Mutating a minibinder against a phage tail assembly chaperone-like protein

The target is a phage tail assembly chaperone-like domain-containing protein from Candidatus Lambdaproteobacteria bacterium RIFOXYD2_FULL_50_16.

Target sequence: MYKKQIFDDSVIRLDDHTFIPADPANRDWQTYQAWLAEGNQPEPAETDTQKQARLLGYLKTRRNRLLAESDPMVLPDFPGGVTQATLAYRQVLRDLPARFNSLASLEALTETDWPQRP

Starting binder sequence: SDDDDDEDDEKEIKELKKEHHKIIVSAYAKINEAKRKSSKKEKYKKLSIELEKVSFESHLKIEFEKDPSVLLELVEEAKKKVDKILEKVYEN

A model of the two together, with the target as the first chain:
């Protein structure tokens, strides 16, 4: 039985917890590839809870960057003043983590779910 | 100037992530080598499990980080944890 690693394509052989690099010349890697060819599947690198946390982290990081980029647009001296379009854009951004708070919703997230900058 | 700063940050971030990956893979290789040379297989299994925990937790922090200064600190933190594991690899 094998487990995937989170940081690259390498695997751990679970029996003795041996690290096996993803190297075609490595004998243990070749054995793992043969095991896969028999229809077997490795354990995933992360649990569903861990994956949910990771995907939410990506969402929050991008959301925070977009909010920060729009911060000048809500200052009192912004040319043309603060618009309702800008306030709505920022509110949608702030609400994204609540809309996408489960693994299923995070996996379904696409670029069309991100609001367009006003 | 802002575009140049962003490109320099992206290059630095990429290099730091490469350094982190090298630290982890090198440590696994050292555990594998020590295990092949020793009858204490259970010791090295436990150290490999400890390294997996360090690698997983540090990867999650590093993957999201966009500030090169913070990223450097995270990579150095991970290296310190890995170095502690490697000290145990060579203990009697």
């Amino acid at each position: 039985m094998y487990k995937k690693q989170i940081f690259d394509d390498s695997v751990i052989r679970l029996d003795d917890h041996t690290f096996i690099p993803a190297d075609p010349a490595n004998r243990d890697w070749q054995t793992y590839q043969a095991w896969l060819a028999e229809g077997n599947q490795p354990e995933p690198a992360e649990t569903d809870t861990q994956k949910q946390a990771r995907l939410l982290g990506y969402l929050k990081t991008r959301r925070n960057r977009l909010l920060a980029e729009s911060d000048p647009m809500v200052l009192p001296d912004f040319p043309g003043g603060v618009t309702q379009a800008t306030l709505a854009y920022r509110q949608v951004l702030r609400d994204l983590p609540a809309r996408f708070n489960s693994l299923a919703s995070l996996e379904a997230l696409t670029e069309t779910d991100w609001p367009q900058r006003p | 100037s802002d575009d140049d700063d962003d490109e320099d940050d992206e290059k630095e971030i990429k290099e730091l992530k490469k350094e982190h990956h090298k630290i982890i893979v090198s440590a696994y290789a050292k555990i594998n080598e020590a295990k092949r040379k020793s009858s204490k297989k259970e010791k090295y299994k436990k150290l490999s499990i400890e390294l997996e925990k360090v690698s997983f937790e540090s990867h999650l922090k590093i993957e999201f980080e966009k500030d090169p200064s913070v990223l450097l600190e995270l990579v150095e933190e991970a290296k310190k944890k890995v170095d502690k594991i490697l000290e145990k690899v060579y203990e009697n």

All structures and effects here come from computation, and none has been measured by experiment.

Q: How do the binder mutations Lys35Tyr + Phe56Thr affect the predicted favourability of binding?

A: It goes down relative to the template, meaning the best design so far, which here is the starting binder. In the binder's first helix, Lys35 hydrogen bonds to target Thr18 and the Asp16 backbone, whereas tyrosine engages only Asp16. In the second helix, Phe56 rests against target Ile6, Glu46 and Gln50, while the smaller threonine just grazes Ile6. Either loss could be responsible, and neither mutation is kept.

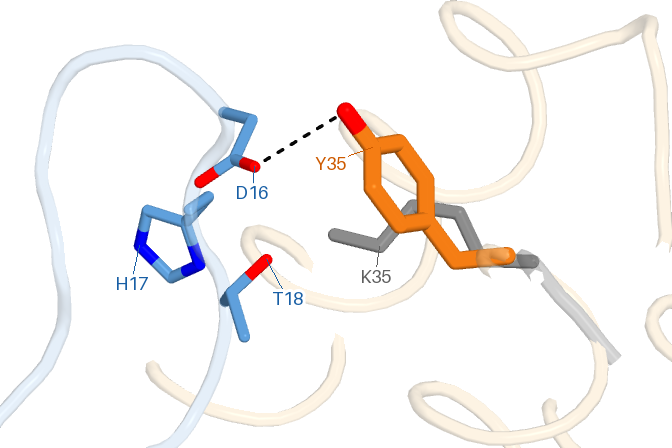
Lys35Tyr beside target Asp16, His17 and Thr18, with the old side chain gray, the new one orange and target residues blue. Only one of the repeated predictions is pictured each time, with dashes for its possible hydrogen bonds; a bond that most other predictions lack is treated as absent in the text.

Q: Is the Lys45Arg mutant expected to keep, gain or lose binding?

A: It is likely to keep it. Arginine preserves the positive charge and still lies against target Asp16, but loses lysine's hydrogen bond to the target's Asp15 backbone. That bond seems to matter little. With no gain, the template stands.

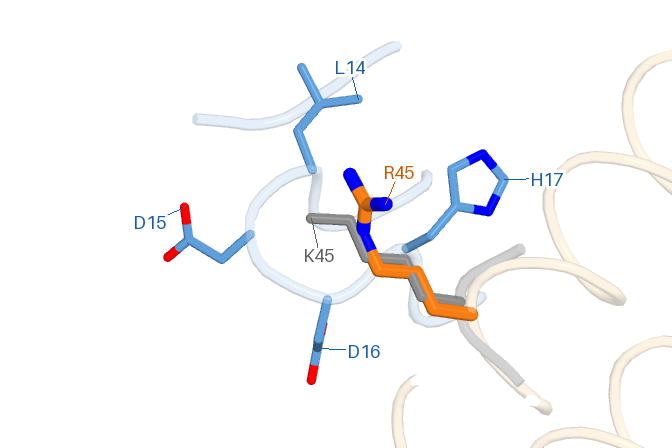
Lys45Arg near target Asp15 and Asp16.

Q: Would you keep the Tyr28Lys + Glu52Arg mutant or drop it?

A: Drop it; predicted binding suffers badly. Binder Tyr28 nestles among target Phe7, Ile12 and Phe19 and hydrogen bonds to Gln5. Lysine retains only Phe19 and forms a salt bridge with Asp8. Reversing the charge at binder position 52 removes a salt bridge to target Lys3 and a hydrogen bond to His17, leaving arginine against Ile12 and Phe19.

The binder shifts, and its Ile24 and Val25 lose their hydrophobic partners. Both the missing ring and the reversed charge are plausible causes.

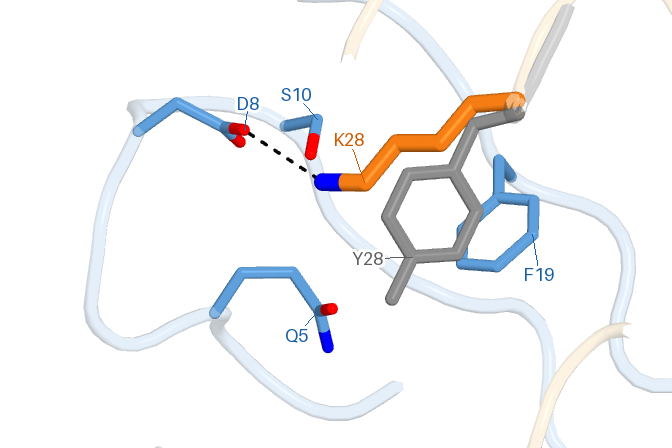
Tyr28Lys near target Gln5, Asp8 and Phe19, with the old binder laid onto the new pose.

Q: Does Ser55Thr + Leu60Tyr improve recognition of the target?

A: No; predicted recognition is about the same. Threonine touches target Phe7 as serine does. Tyrosine keeps leucine's contact with target Arg54 and adds a hydrogen bond to Glu46, while binder Tyr28 loses its bond to target Gln5. Gains and losses may cancel, and the template is unchanged.

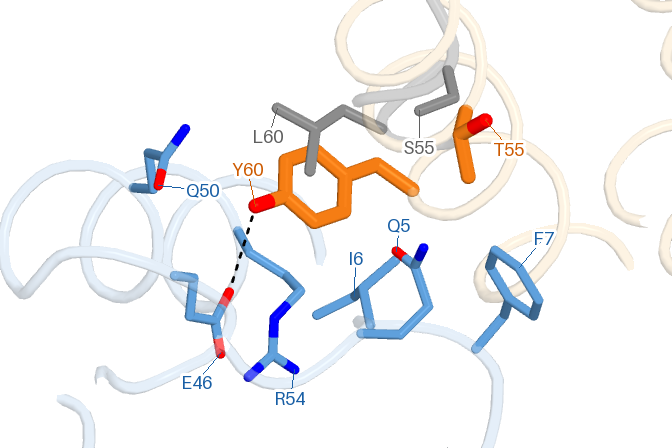
Ser55Thr and Leu60Tyr with target Phe7, Glu46 and Arg54.

Q: Should Phe56Tyr be considered a gain-of-binding mutant?

A: Yes, it is predicted to gain binding, and it becomes the template. The ring still sits against target Ile6, Glu46 and Gln50, and now also hydrogen bonds to Glu46. Tyrosine probably suits this partly polar patch because its hydroxyl adds a bond without sacrificing ring contact. Elsewhere, binder Glu52 replaces Tyr28 as the hydrogen-bond partner of target Gln5.

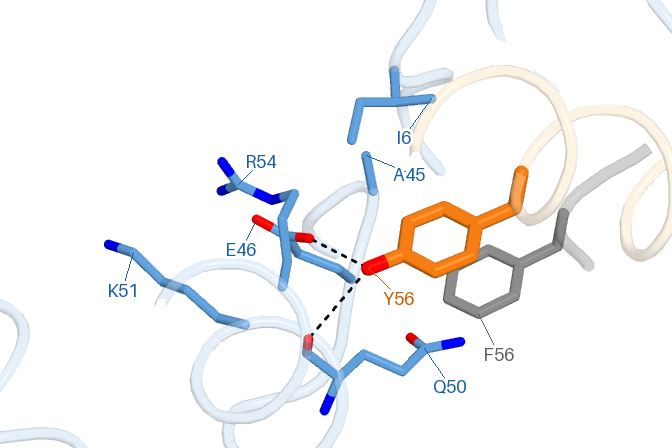
Phe56Tyr among target Ile6, Glu46 and Gln50.

Q: What's the verdict on Lys35Tyr + Tyr56Asp?

A: Unfavourable, with much weaker predicted binding. Tyr35 again trades the bond to target Thr18 for contact with Asp16 alone. Asp56 hardly reaches target Ile6 and gives up Glu46 and Gln50. Besides lacking a ring, it puts a negative charge near Glu46, which may deepen the loss. A new salt bridge from binder Glu63 to target Arg54 does not rescue the mutant.

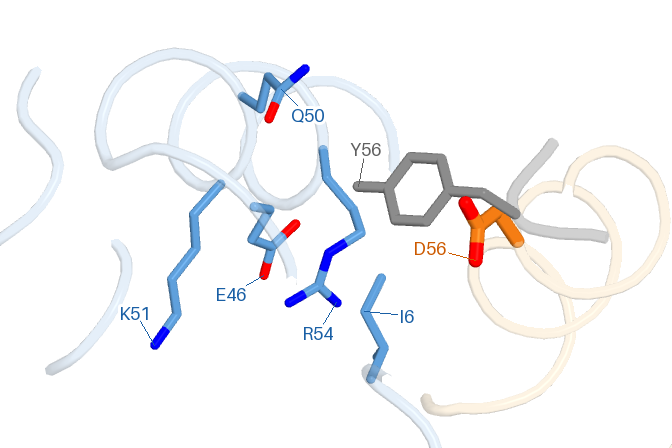
Tyr56Asp near target Ile6, Glu46 and Gln50.

Q: How is the computed favourability of binding affected by Ile49Tyr + Tyr56Ser?

A: It goes down, so both are discarded. At binder position 49, tyrosine leans on target His17 just as isoleucine does. Ser56, however, makes no lasting contact with the target. The vacated ring site is the likelier cause, though this pair cannot prove it.

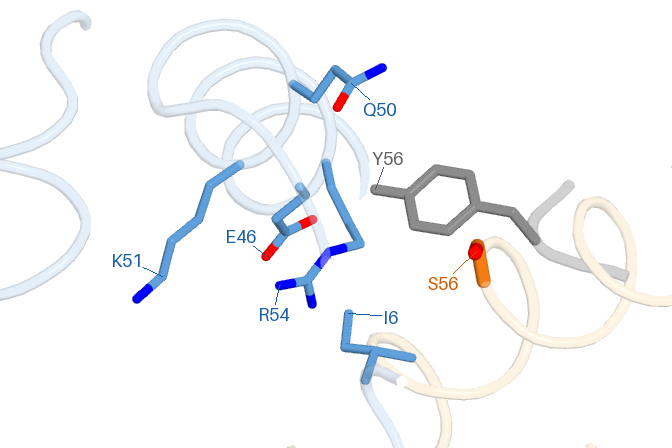
Tyr56Ser with target Ile6, Glu46 and Gln50.

Q: Should we expect Asn32Tyr + His59Ser to keep, gain or lose binding?

A: It is likely to lose a great deal, and the template stays. Binder Asn32 hydrogen bonds to the backbone of target Phe19, in a strand. The bulkier tyrosine abandons that bond, touching target Thr18 and Pro21 and bonding to Asn26 and Asp28. Ser59 meets target Phe7 in place of histidine's contact with Ile6.

Binder Val25 and Tyr28 also lose touch with target Phe19 and Ile12, respectively. The new contacts seem to come at the expense of the original fit.

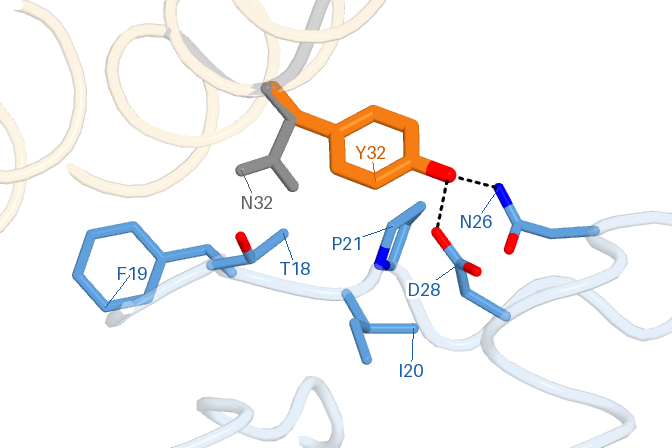
Asn32Tyr near target Thr18, Phe19, Pro21, Asn26 and Asp28, with the old binder laid onto the new pose.

Q: Is Lys45Gln + Ile49Lys one to keep or to drop?

A: Either would do; predicted binding hardly shifts, so the template is left alone. Gln45 lies against target Asp16 and His17 without the bond to the Asp15 backbone. Lys49 preserves the contact with target His17, presumably through its long carbon chain. Both positions look tolerant.

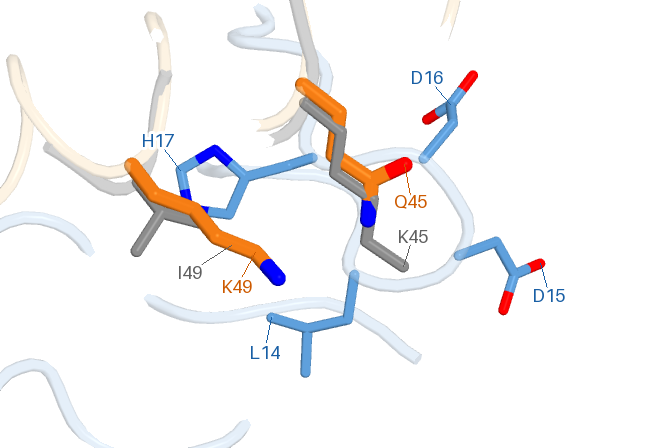
Lys45Gln and Ile49Lys beside target Asp15, Asp16 and His17.

Q: Does Asn32Leu confer improved recognition of the target?

A: No, predicted recognition worsens sharply, and the mutation is dropped. Leucine is close to asparagine in size, but its side chain cannot hydrogen bond. The link to the target's Phe19 backbone disappears, and leucine only brushes Thr18 and Phe19. Binder Tyr28 also slips off target Phe7. Since this mutation comes alone, it is good evidence that the asparagine helps anchor the first helix.

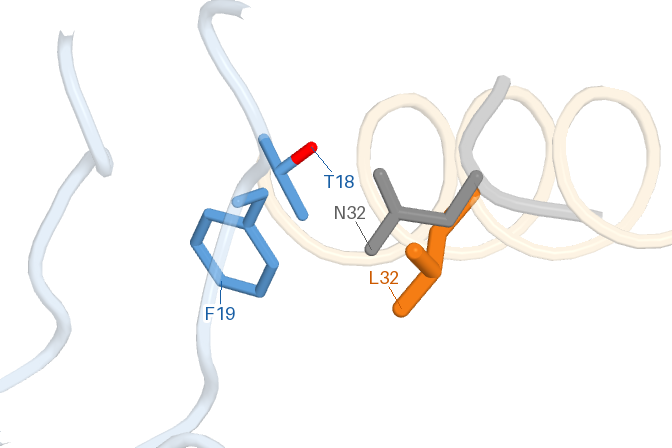
Asn32Leu next to target Thr18 and Phe19.

Q: Does Ile49Ser count as a gain-of-binding mutant?

A: No, it is predicted to be neutral and is not adopted. Even the small serine stays in contact with target His17, suggesting that hydrophobic bulk contributes little here.

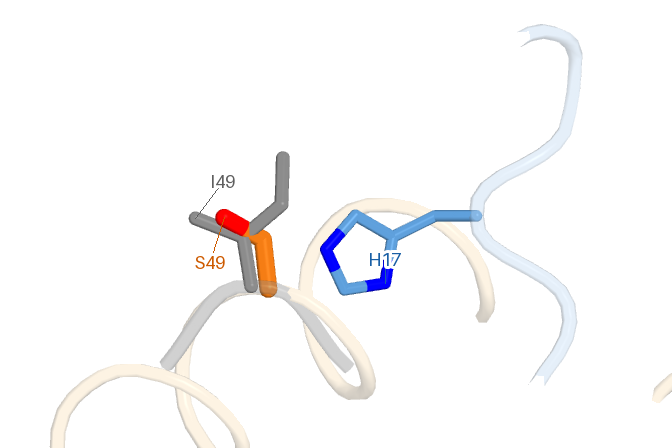
Ile49Ser beside target His17.

Q: What's the verdict on Leu60Val + Phe64Ile?

A: Favourable: predicted binding improves, and both mutations enter the template. Val60 keeps the contact with target Arg54, and its backbone now hydrogen bonds to Tyr58. In the loop after the binder's second helix, Ile64 touches target Thr61 as well as Tyr58, the partner of the old phenylalanine.

Smaller, branched side chains may let this end settle against the target's helix, though neither can take the credit alone. The bond from binder Tyr28 to target Gln5 also returns. One possible cost is that binder Lys66 approaches the similarly charged target Arg65.

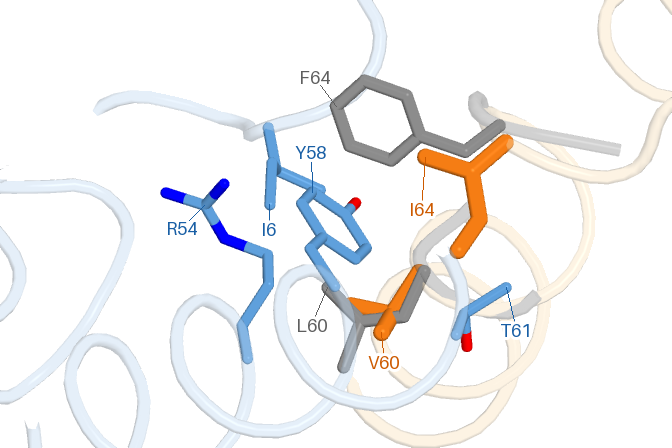
Leu60Val and Phe64Ile against target Arg54, Tyr58 and Thr61.

Q: What does Lys45Tyr do to the predicted favourability of binding?

A: It is essentially unaffected, and the template stands. Tyrosine lies against target Asp16 and His17 and, like arginine and glutamine, forgoes the bond to the Asp15 backbone. Neither that bond nor a positive charge appears necessary.

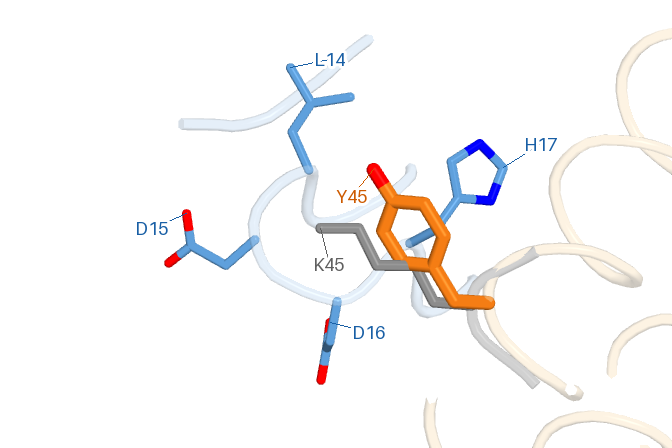
Lys45Tyr near target Asp15, Asp16 and His17.

Q: Is Lys35His + Val60Tyr expected to keep, gain or lose binding?

A: It is likely to lose binding, so neither is kept. His35 touches target Asp16 but makes neither of lysine's hydrogen bonds. Tyr60 spreads onto target Ile6, Glu46 and Tyr58 while keeping Arg54, yet binder Ser55 loses target Phe7 and binder Ile64 loses Thr61. Tyrosine at 60 is tolerated in the earlier mutant, so the cost may lie at position 35 or in the altered fit beside Ile64.

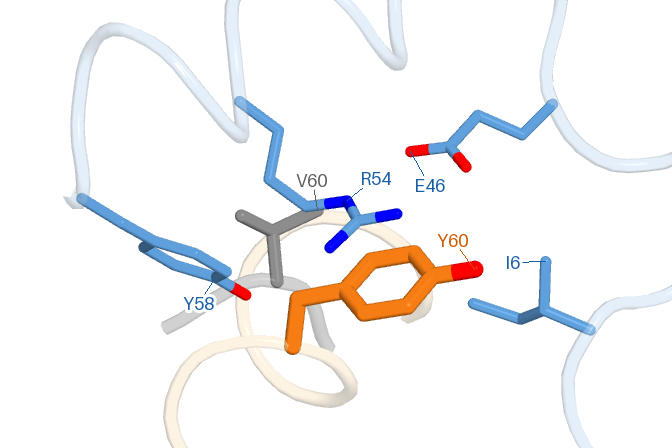
Val60Tyr among target Ile6, Glu46, Arg54 and Tyr58.

Q: Would you keep or drop Tyr28Trp + Glu63Met?

A: Drop it; predicted binding suffers. Tryptophan holds on to target Ile12 and Phe19 but loses Phe7 and the bond to Gln5. Binder His21 also parts from target Asp8, and binder Ile24 from Phe7. Position 63 only skims target Tyr58 with either side chain, so the likelier explanation is that the double ring is too large for its site.

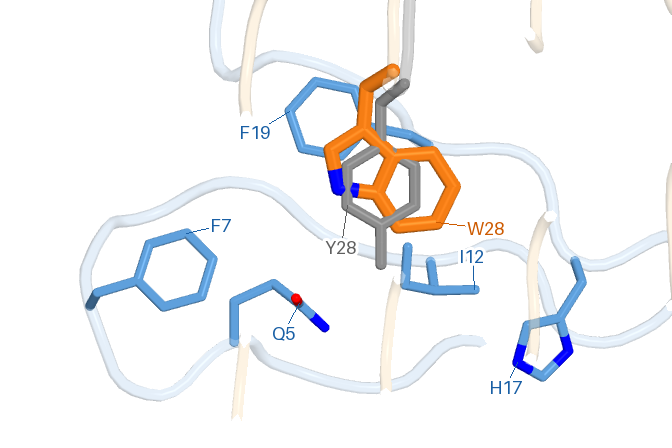
Tyr28Trp with target Gln5, Phe7, Ile12 and Phe19.

Q: Does Lys35Tyr + Tyr56His improve recognition of the target?

A: No, predicted recognition worsens, and the template stays. His56 retains target Ile6 and the hydrogen bond to Glu46. It loses Gln50, which Tyr56 in this template both touches and bonds to through the target's backbone. The smaller ring may fall short, but Tyr35 also gives up the bond to target Thr18, so the blame cannot be assigned.

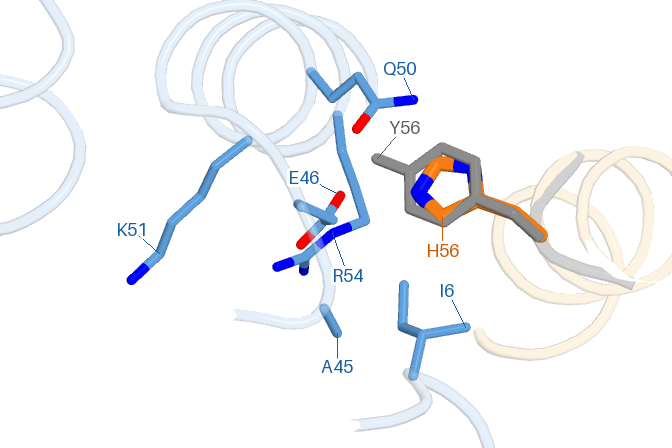
Tyr56His near target Ile6, Glu46 and Gln50.

Q: Should Tyr28Phe be considered a gain-of-binding mutant?

A: No, its predicted effect is neutral, and tyrosine is retained. Phenylalanine cannot hydrogen bond to target Gln5 but preserves the contacts with Phe7, Ile12 and Phe19. Together with the lysine and tryptophan mutants, this suggests that a well-fitting ring matters more than the hydroxyl.

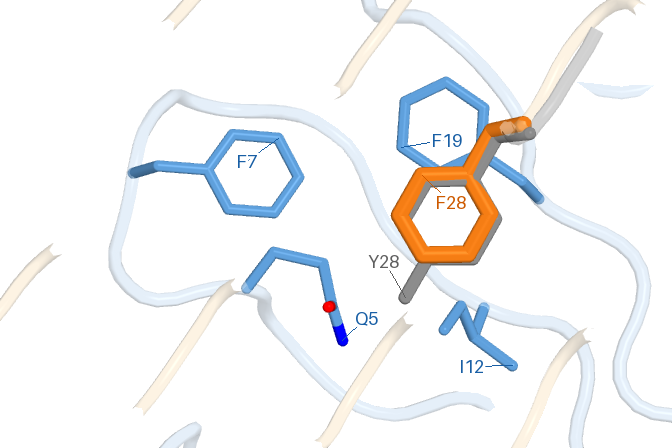
Tyr28Phe among target Gln5, Phe7, Ile12 and Phe19.

Q: What's the verdict on Val25Ile + Ile49Tyr?

A: Neutral. Predicted binding is about the same, and neither is adopted. Ile25 meets target Phe19 as valine does, and Tyr49 stays on target His17, so the added bulk finds no new partner. This strengthens the suspicion that Tyr56Ser causes the loss in its pairing with Ile49Tyr.

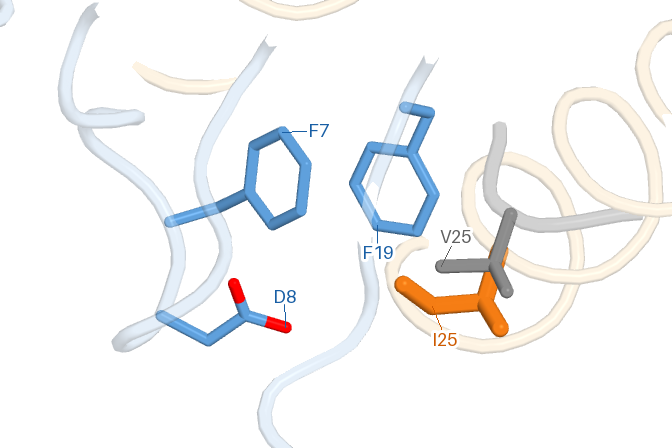
Val25Ile beside target Phe7 and Phe19.

Q: How does Tyr56Gln affect the computed favourability of binding?

A: It goes down steeply, and the mutation is dropped. Glutamine touches target Ile6 and hydrogen bonds to the Ala45 backbone, but loses Glu46 and Gln50. Made alone, this mutation suggests that a flexible polar side chain cannot replace the broad face of the ring.

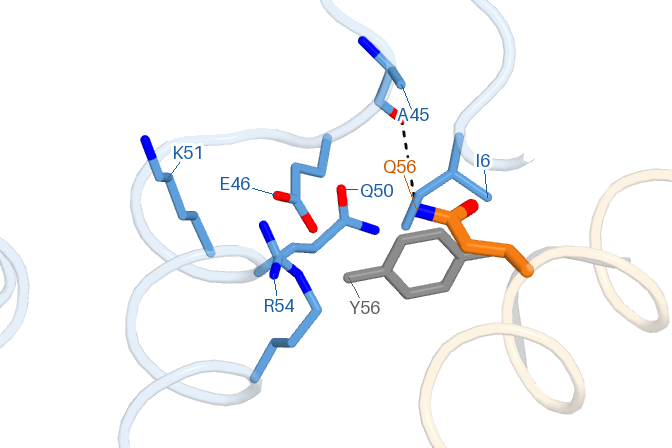
Tyr56Gln near target Ile6, Ala45, Glu46 and Gln50.

The best design carries Phe56Tyr + Leu60Val + Phe64Ile and is predicted to bind far better than the starting binder, with a confidently modelled interface.

Final binder sequence: SDDDDDEDDEKEIKELKKEHHKIIVSAYAKINEAKRKSSKKEKYKKLSIELEKVSYESHVKIEIEKDPSVLLELVEEAKKKVDKILEKVYEN

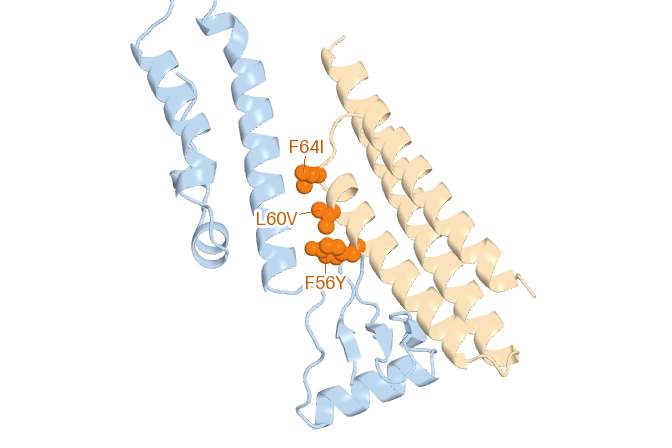
The final complex, with the target pale blue, the binder pale orange and the side chains that differ from the start as orange spheres.

Q: What does this target want from a binder?

A: In the binder's first helix, the predictions favour tyrosine or phenylalanine at 28, fitted among target Phe7, Ile12 and Phe19, and asparagine at 32, bonded to the Phe19 backbone. In the second helix they favour tyrosine at 56, covering target Ile6 and Gln50 and bonding to Glu46. Valine at 60 and isoleucine at 64 are favoured as a pair against target Arg54, Tyr58 and Thr61.

Binder Lys35, Glu52 and His59 are prudent to keep, although they are only ever mutated alongside other residues. Positions 45 and 49 accept varied side chains, and 25 and 55 tolerate conservative changes.

The predictions argue against small or non-aromatic residues at 56, leucine or tyrosine at 32, and probably lysine or tryptophan at 28. They give little reward for new contacts that displace the existing ring packing or the bond to the target's Phe19 backbone.